Mutational analysis of a nanobody designed against an Enterobacter kobei cytochrome

The target was a cytochrome from Enterobacter kobei.

Target sequence, possibly a single domain: MNFEEMISALTPHREEVSIKGFKFYARPMTVQEFGEFFYAGKSEKDRNDLMILNCIQNEAGEKVFTDIEQISKLYTTVRSQLAHAVTKASILSDESPDETEKN

Starting nanobody, numbered sequentially like the target: QVQLVESGGGLVQAGGSLRLSCAASGSISRINITGWYRQAPGKQRELVATIFGGRMTFYADSVKGRFTISRDNAKNTVYLQMNSLKPEDTAVYYCRHLEYLRGTWPDYWGQGTQVTVSS

Predicted starting complex, target first:
């Protein structure tokens, strides 16, 4: 197994969010992304836009947004839900053992 | 409301070591990013090191290999071990604490502790 195969096999859990019947999937931030988005003097607005741009995917794992301008057109409630999903996927994993895992 | 208490600063000769502590008290979120920034006279405040939880760390290139950040979750205290200190490390060191709160990241700063490295 080479490095690329190993990284592909370590695909992280994605947080699913549904908004008006549209499904979005938030992947966790990488270590590099977390540093860039949180540490370098970024405003909270810029941080949320960067999280959405890089981490919000469709079901197939493709980025939904390709440009910050697209994100600026979202209603604030939608943008907030998407940014929260990225944070939840990266930090707030609520993966309790379920009944199948307990068995 | 979070309160931060920094300690461990002081005067040290080049090549020496210091350990900074940042103790957080009050109502502390379990999800937080805590770290150290520094500001030398006449310069902008710059990131030194951060830790998220007890495991994910980030270091500025200028301190990588010399400084180590760590966390004691039971004490809500973050430590910065500073080894091989150089005169250019002289600065006021500030603890910064970001907490996750319902889609926002409230930001708290300590009052700073002076580190002076003499040649």
């Amino acid at each position: 197994m080479n490095f690329e195969e190993m990284i592909s096999a370590l695909t992280p859990h994605r947080e699913e969010v549904s908004i008006k019947g549209f499904k979005f999937y938030a992947r966790p931030m990488t270590v590099q992304e977390f540093g860039e988005f949180f540490y370098a003097g970024k405003s909270e607005k810029d941080r949320n836009d960067l999280m959405i741009l890089n981490c919000i995917q469709n079901e197939a794992g493709e980025k939904v947004f390709t440009d910050i301008e697209q994100i600026s057109k979202l209603y604030t409630t939608v943008r907030s839900q998407l940014a929260h999903a990225v944070t939840k996927a990266s930090i707030l994993s609520d993966e309790s053992p379920d009944e199948t895992e307990k068995n | 409301q979070v309160q931060l208490v920094e300690s461990g600063g002081g005067l040290v000769q080049a090549g020496g070591s210091l350990r900074l502590s940042c103790a957080a008290s009050g109502s502390i979120s379990r999800i937080n990013i805590t770290g150290w920034y520094r500001q030398a006279p006449g310069k902008q405040r710059e990131l030194v090191a951060t830790i998220f939880g007890g495991r994910m760390t980030f270091y500025a290139d200028s301190v990588k290999g010399r400084f180590t950040i760590s966390r004691d979750n039971a004490k809500n205290t973050v430590y910065l071990q500073m080894n091989s200190l150089k005169p250019e490390d002289t600065a006021v060191y500030y603890c910064r604490h970001l907490e996750y709160l319902r889609g926002t990241w409230p930001d708290y700063w300590g009052q700073g502790t002076q580190v002076t490295v003499s040649s």

All structures and binding outcomes here were predicted by computer, and none was measured.

1. The first variant introduced Y100I into CDR3 of the starting nanobody, which served as the initial reference. That design could not be placed reliably on the target, so Y100 had no assignable partners. Predicted affinity fell. The variant had no reliable placement either, leaving no contacts to explain the result, and the mutation was dropped.

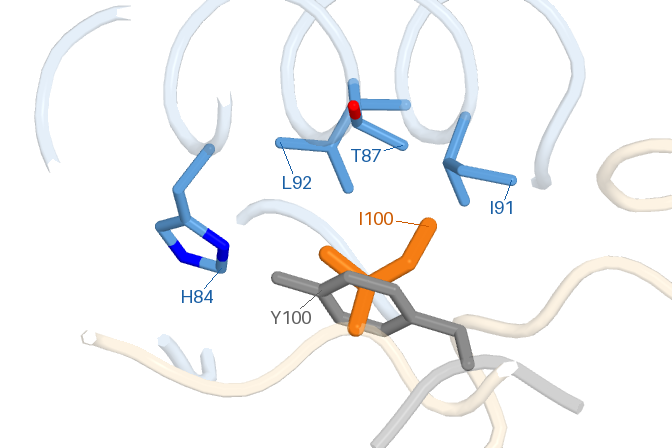
Close-up of Y100I, with the old side chain in gray, the new one in orange and target residues H84, T87, I91 and L92 in blue. The close-ups each come from a single predicted structure, whose polar contacts are dashed; some don't hold up in repeat predictions, and the text doesn't count them.

2. T104L replaced a small polar CDR3 residue whose contacts were likewise unknown. The mutation was expected to enhance affinity, and the variant became the reference. The nanobody now adopted a defined position, with L104 against the target's helical residues N48 and S80. The longer, nonpolar side chain probably covered this surface better than threonine and helped seat the loop.

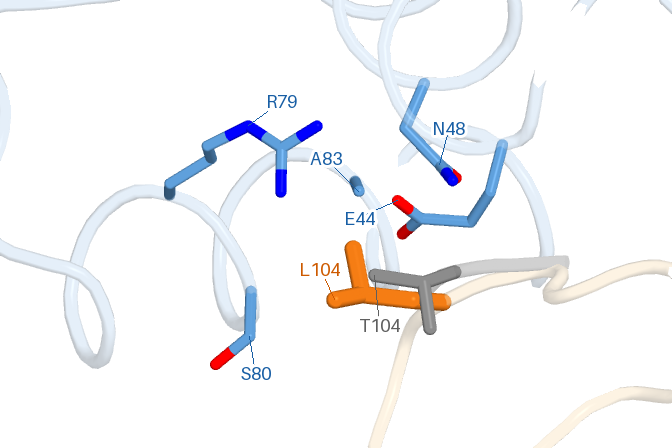
T104L near target residues E44, N48, R79, S80 and A83, with the earlier binder superposed on the new pose.

3. L98F enlarged a CDR3 residue that rested against target F38. Predicted affinity increased, and the mutation was carried forward. F98 kept that contact and also reached target R47, suggesting that a ring suited a site between an aromatic and an arginine side chain. Elsewhere, binder R30 met target E101 and binder Y37 met target G41, while binder R96 left target G41 and moved a backbone-directed hydrogen bond from K42 to A40.

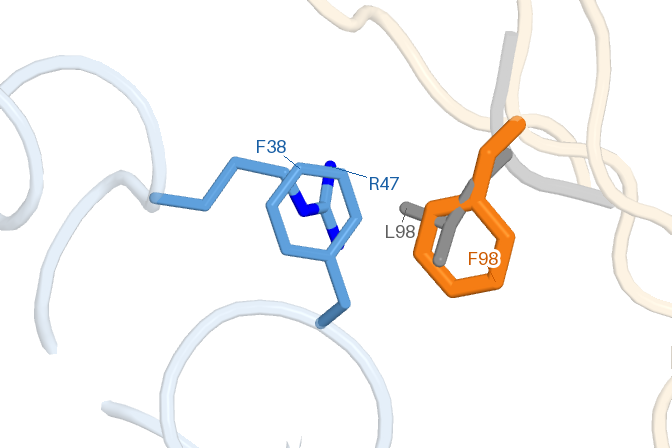
L98F beside target F38 and R47.

4. R96W and W105K were combined in CDR3. R96 had hydrogen-bonded to the backbone of target F38 and A40, despite lying near the similarly charged R47. W105 had contacted target F38, R47, M51, T87 and I91, hydrogen-bonding to T87 and, through its backbone, to R47 and N48. The variant was expected to be a much weaker binder and was rejected. It no longer had a dependable binding position. Replacing a broad indole with a charged chain in a largely nonpolar site was a plausible cause, although the two mutations were not separated.

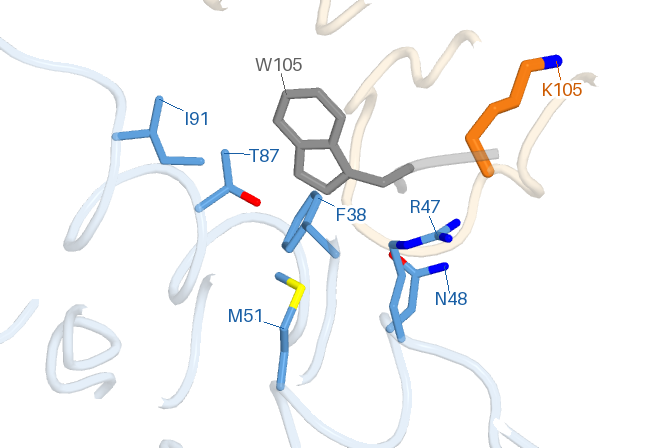
W105K among target F38, R47, N48, M51, T87 and I91, with the variant superposed on the earlier pose.

5. G53L and F58N in CDR2 accompanied R102G in CDR3. Neither CDR2 residue had a persistent partner, and R102 only grazed target S80. The predicted effect was positive, and all three entered the reference. L53 and N58 remained without stable contacts, G102 still brushed S80, and binder R30 lost its contact with target E101. These changes did not explain the gain, and no single mutation could be credited.

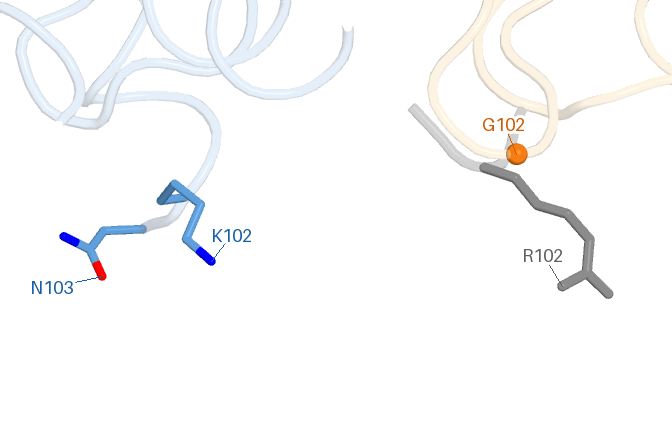
R102G shown with target K102 and N103.

6. R30S shortened a CDR1 residue that by then had no lasting contact with the target. Predicted affinity was essentially unchanged, so R30 stayed. The serine formed a hydrogen bond to target E99, but this bond to a loop residue apparently brought no net benefit.

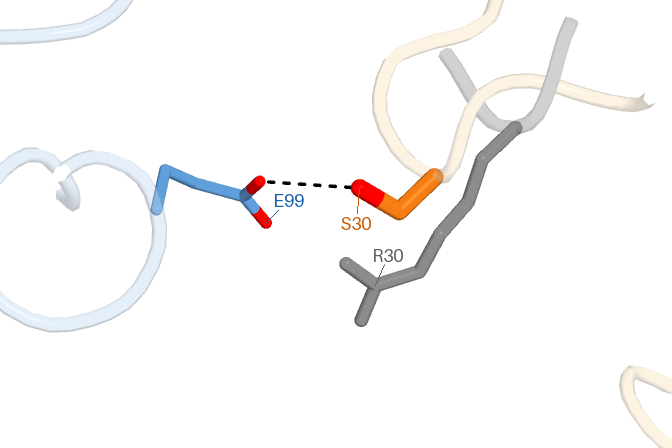
R30S beside target E99.

7. F52L in CDR2 was paired with L101V in CDR3. F52 had leaned on target I91, whereas L101 had no regular partner. The predicted effect was neutral, and the reference stood. L52 preserved the I91 contact, suggesting that an aliphatic side chain sufficed there, and V101 remained unengaged. Binder R96 gained a hydrogen bond to the backbone of target K42 and binder P106 met target E44, while binder W105 lost its packing against target R47.

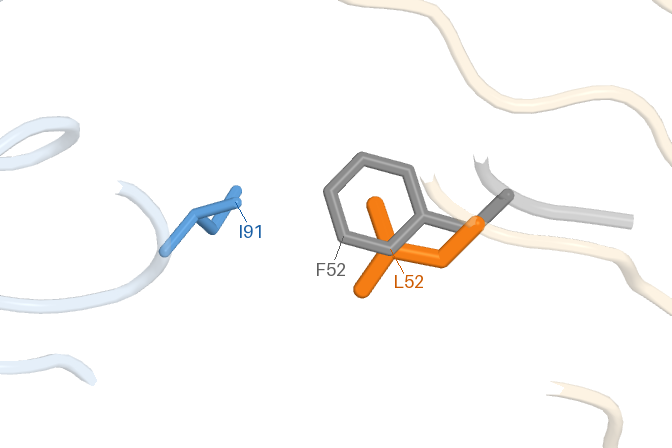
F52L beside target I91.

8. G103L and D107Q both altered CDR3. G103 had shared a backbone-to-backbone hydrogen bond with target H84, and D107 had lain against target R47, forming a salt bridge. Predicted affinity dropped sharply, and both mutations were discarded. The complex could no longer be modelled with confidence. A side chain at 103 may have hindered the close backbone approach, and neutral glutamine could not maintain a salt bridge; either or both might have been responsible.

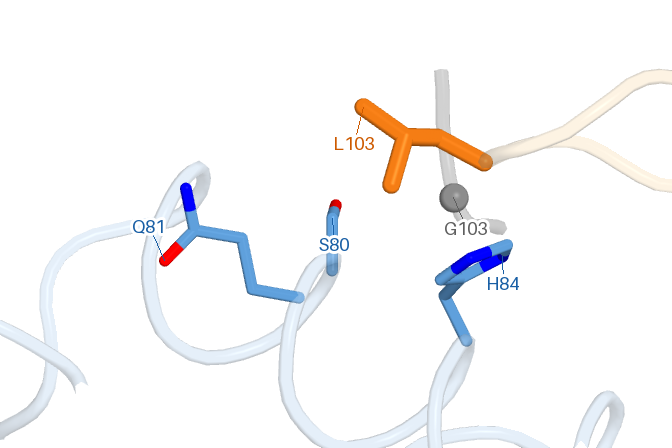
G103L near target S80, Q81 and H84.

9. Y100W enlarged a CDR3 residue that lay against target H84 and T87 and hydrogen-bonded to H84. This mutation was expected to reduce affinity greatly and was not kept. W100 retained both packing partners and reached target L92, but lacked the hydrogen bond. Touching more of the target was therefore not enough, and the bulky indole may have fitted poorly against this helix.

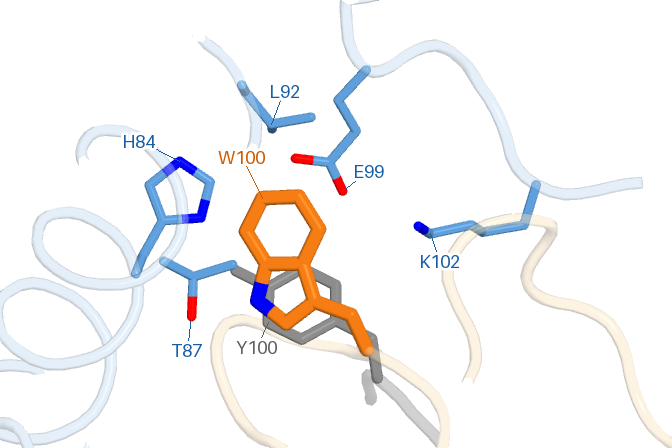
Y100W with target H84, T87, L92, E99 and K102.

10. F98Q and L104T placed polar residues at two CDR3 positions. F98 had contacted target F38, Y39 and R47, and L104 had contacted target N48. The predicted effect was strongly negative, so the reference was retained. Q98 kept only F38, adding a hydrogen bond to its backbone, while T104 merely skimmed target E44 and N48. The nanobody shifted, with its F52, N58 and R96 meeting target F34, Y39 and G41, respectively. Binder G103 lost its bond to H84, and W105 lost its R47 packing and its backbone bond to N48. The individual effects were unresolved, but the result agreed with variants 2 and 3 in favoring larger nonpolar residues here.

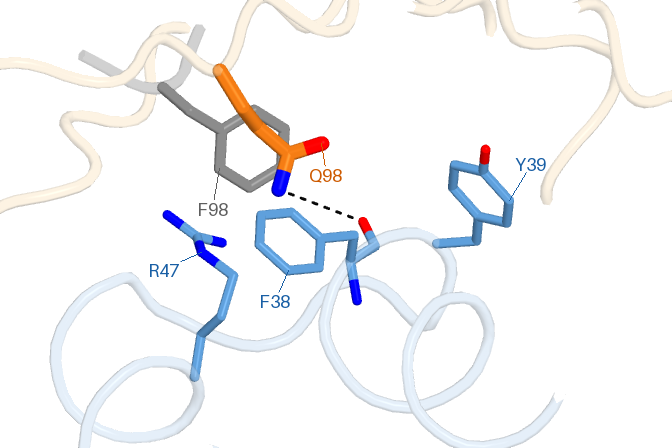
F98Q beside target F38, Y39 and R47.

11. I33L in CDR1 was combined with Y100R and L104F in CDR3. I33 had sat against the target's aromatic cluster of F34, F38 and Y39; Y100 had engaged target H84 and T87, and L104 target N48. Predicted affinity fell steeply, and none of the mutations was adopted. No trustworthy binding arrangement remained. Altered branching at 33, a charge at 100 or a rigid ring at 104 could each have disturbed the fit.

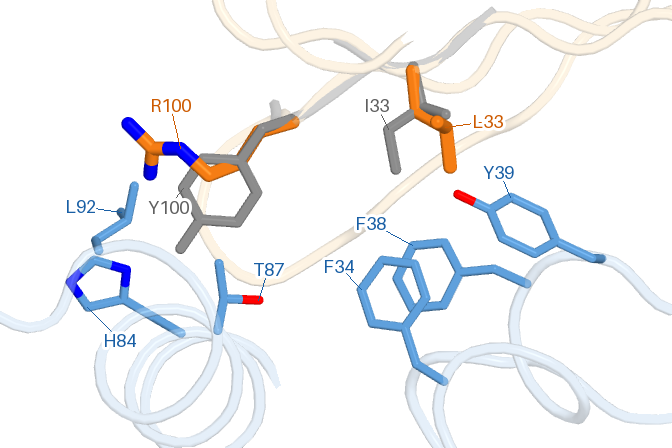
Y100R and I33L with target F34, F38, Y39, H84, T87 and L92, the variant superposed on the earlier pose.

12. F52L was tested again, now with Y100L. F52 had touched target I91, while Y100 had contacted target H84 and T87 and hydrogen-bonded to H84. The variant was expected to be a stronger binder and became the reference. L52 kept I91, and L100 kept only T87, showing that the tyrosine's hydrogen bond was dispensable in this design. Because variant 7 had also contained F52L and was neutral, Y100L was the likelier contributor, though it was not isolated. Leucine may have fitted the helix more comfortably than tyrosine or tryptophan. Isoleucine had been unfavorable in the starting design, so branching or the surrounding sequence probably mattered too.

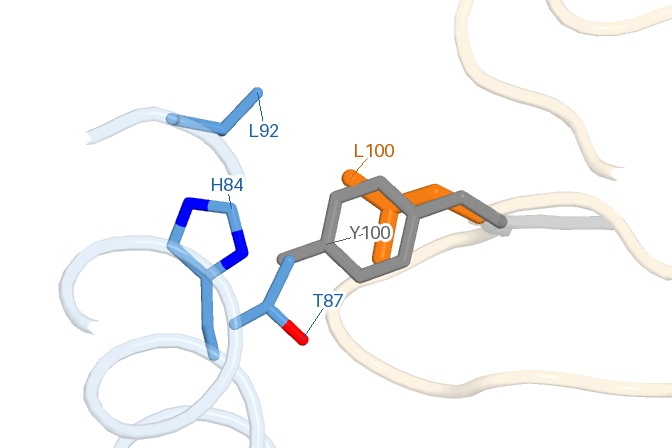
Y100L near target H84, T87 and L92.

13. L101V was examined alone, at a CDR3 position that still lacked a consistent partner. Predicted affinity barely moved, and L101 was retained. V101 also made no stable contact, which probably explained the tolerance. Binder R96 gained a bond to the backbone of target K42, while binder W105 and D107 lost their packing against target R47.

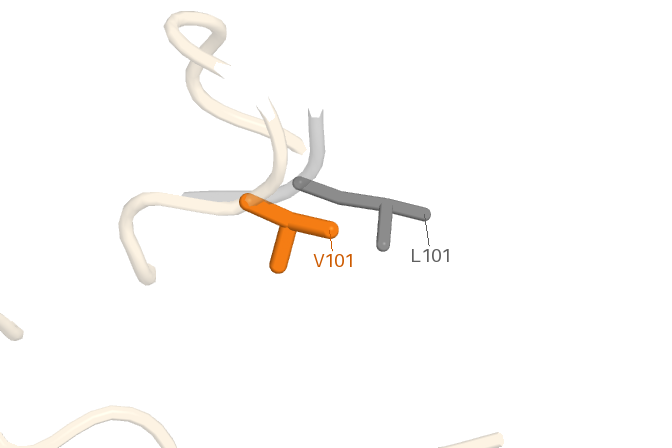
L101V, with no target residue close enough to be drawn.

14. T50G and R55Y in CDR2 were joined by G103R in CDR3. T50 had rested on target Y39, R55 had marginally contacted target E99, and G103 had made its backbone bond with target H84. Predicted affinity decreased substantially, and the variant was set aside. G50 scarcely reached Y39, Y55 had no stable partner, and R103 lay against H84 without the backbone bond. As the nanobody shifted, its I51 backbone bonded to target Y39, L52 moved from target I91 to F34, and L100 reached target L92. Binder W105 again lost its R47 packing and N48 bond. Together with variant 8, this suggested a need for glycine at 103, although the weakened packing at 50 could also have contributed.

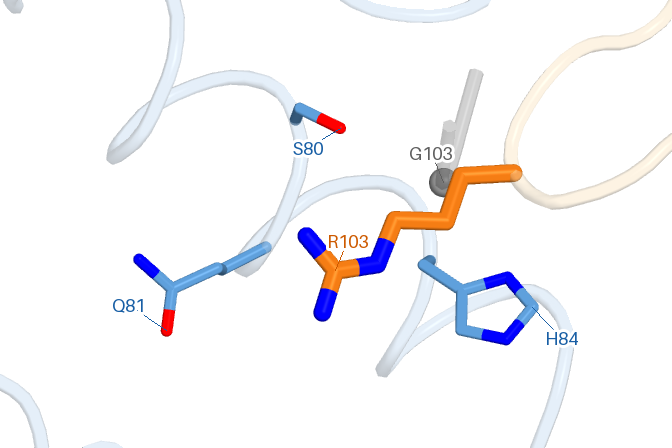
G103R near target S80, Q81 and H84.

15. E99Q removed the charge from a binder CDR3 residue with no enduring target contact. The mutation was expected to leave affinity about the same and was not carried forward. Q99 was equally unengaged, so the charge appeared unimportant. New contacts from binder R96 to the target's K42 backbone, and from binder P106 to target E44, brought no evident advantage.

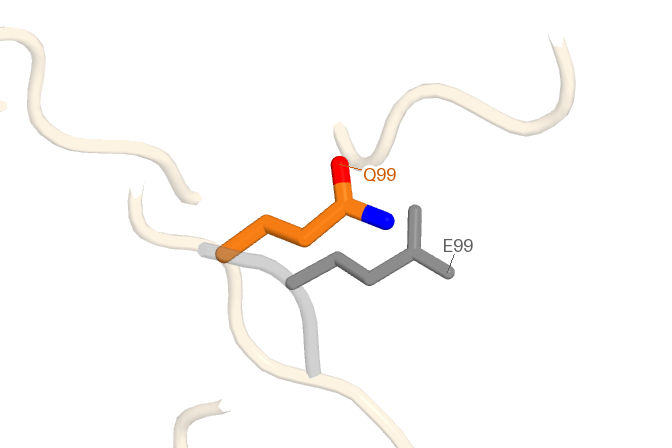
E99Q in the binder, with no target residue near enough to be shown.

16. R30S was repeated in the current reference, where this CDR1 arginine still had no persistent partner. Predicted affinity fell markedly, and R30 was kept. S30 formed a backbone-to-backbone hydrogen bond with target N103, the nanobody shifted, and its L52 lost target I91. The same mutation had been neutral in variant 6, before F52L and Y100L were adopted. Its effect thus seemed to depend on the background, for reasons the contacts did not establish.

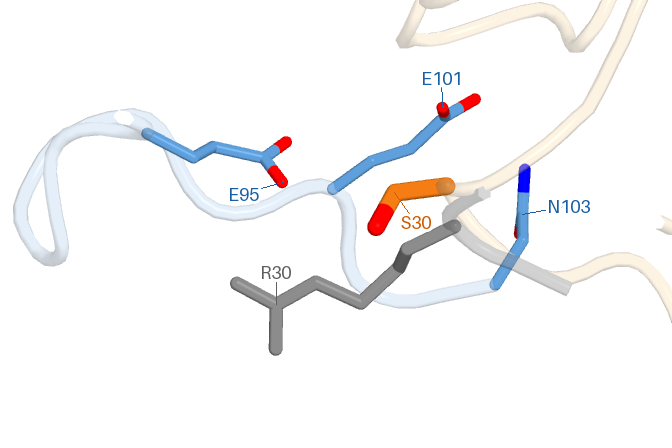
R30S with target E95, E101 and N103, the earlier binder superposed on the new pose.

The best design overall was variant 12, which carried F52L, G53L, F58N, L98F, Y100L, R102G and T104L. It had a confidently modelled interface and was expected to be a far stronger binder than the starting nanobody.

Its sequence was: QVQLVESGGGLVQAGGSLRLSCAASGSISRINITGWYRQAPGKQRELVATILLGRMTNYADSVKGRFTISRDNAKNTVYLQMNSLKPEDTAVYYCRHFELLGGLWPDYWGQGTQVTVSS

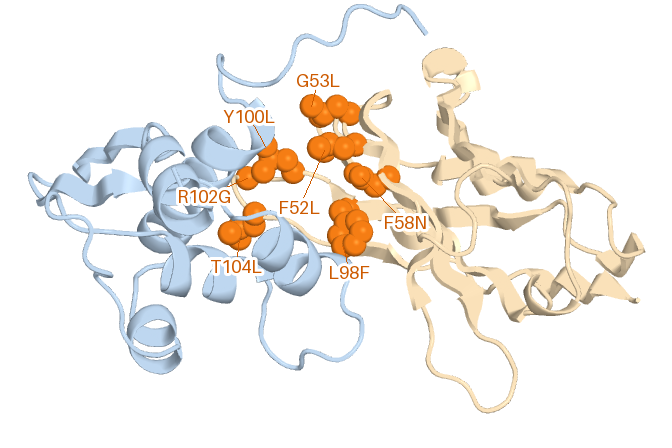
The whole final complex, with the target in pale blue, the binder in pale orange and side chains differing from the start as orange spheres.

The predictions favored a binder that covered the target's helices with well-fitted nonpolar side chains, mainly from CDR3. Binder W105 was central, spanning target F38, R47, M51, T87 and I91. Around it, the favored residues were phenylalanine at 98 against target F38, Y39 and R47, leucine at 104 against N48 and S80, and leucine at 100 against T87. Binder I33 met the target's aromatic cluster, L47 and T50 flanked target Y39, and I31 and L52 covered target L92 and I91, respectively.

Polar contacts completed the modelled interface: binder D107 paired with target R47, G103 bonded to the H84 backbone, and R96 and Y37 bonded to the backbones of target F38 and Y39. Binder positions 99 and 101 tolerated conservative changes. The predictions disfavored tryptophan at 100 and, in the best design, serine at 30. On the less certain evidence of combined mutations, they also argued against polar residues at 98 and 104, any side chain at 103, and removing the indole at 105 or the negative charge at 107.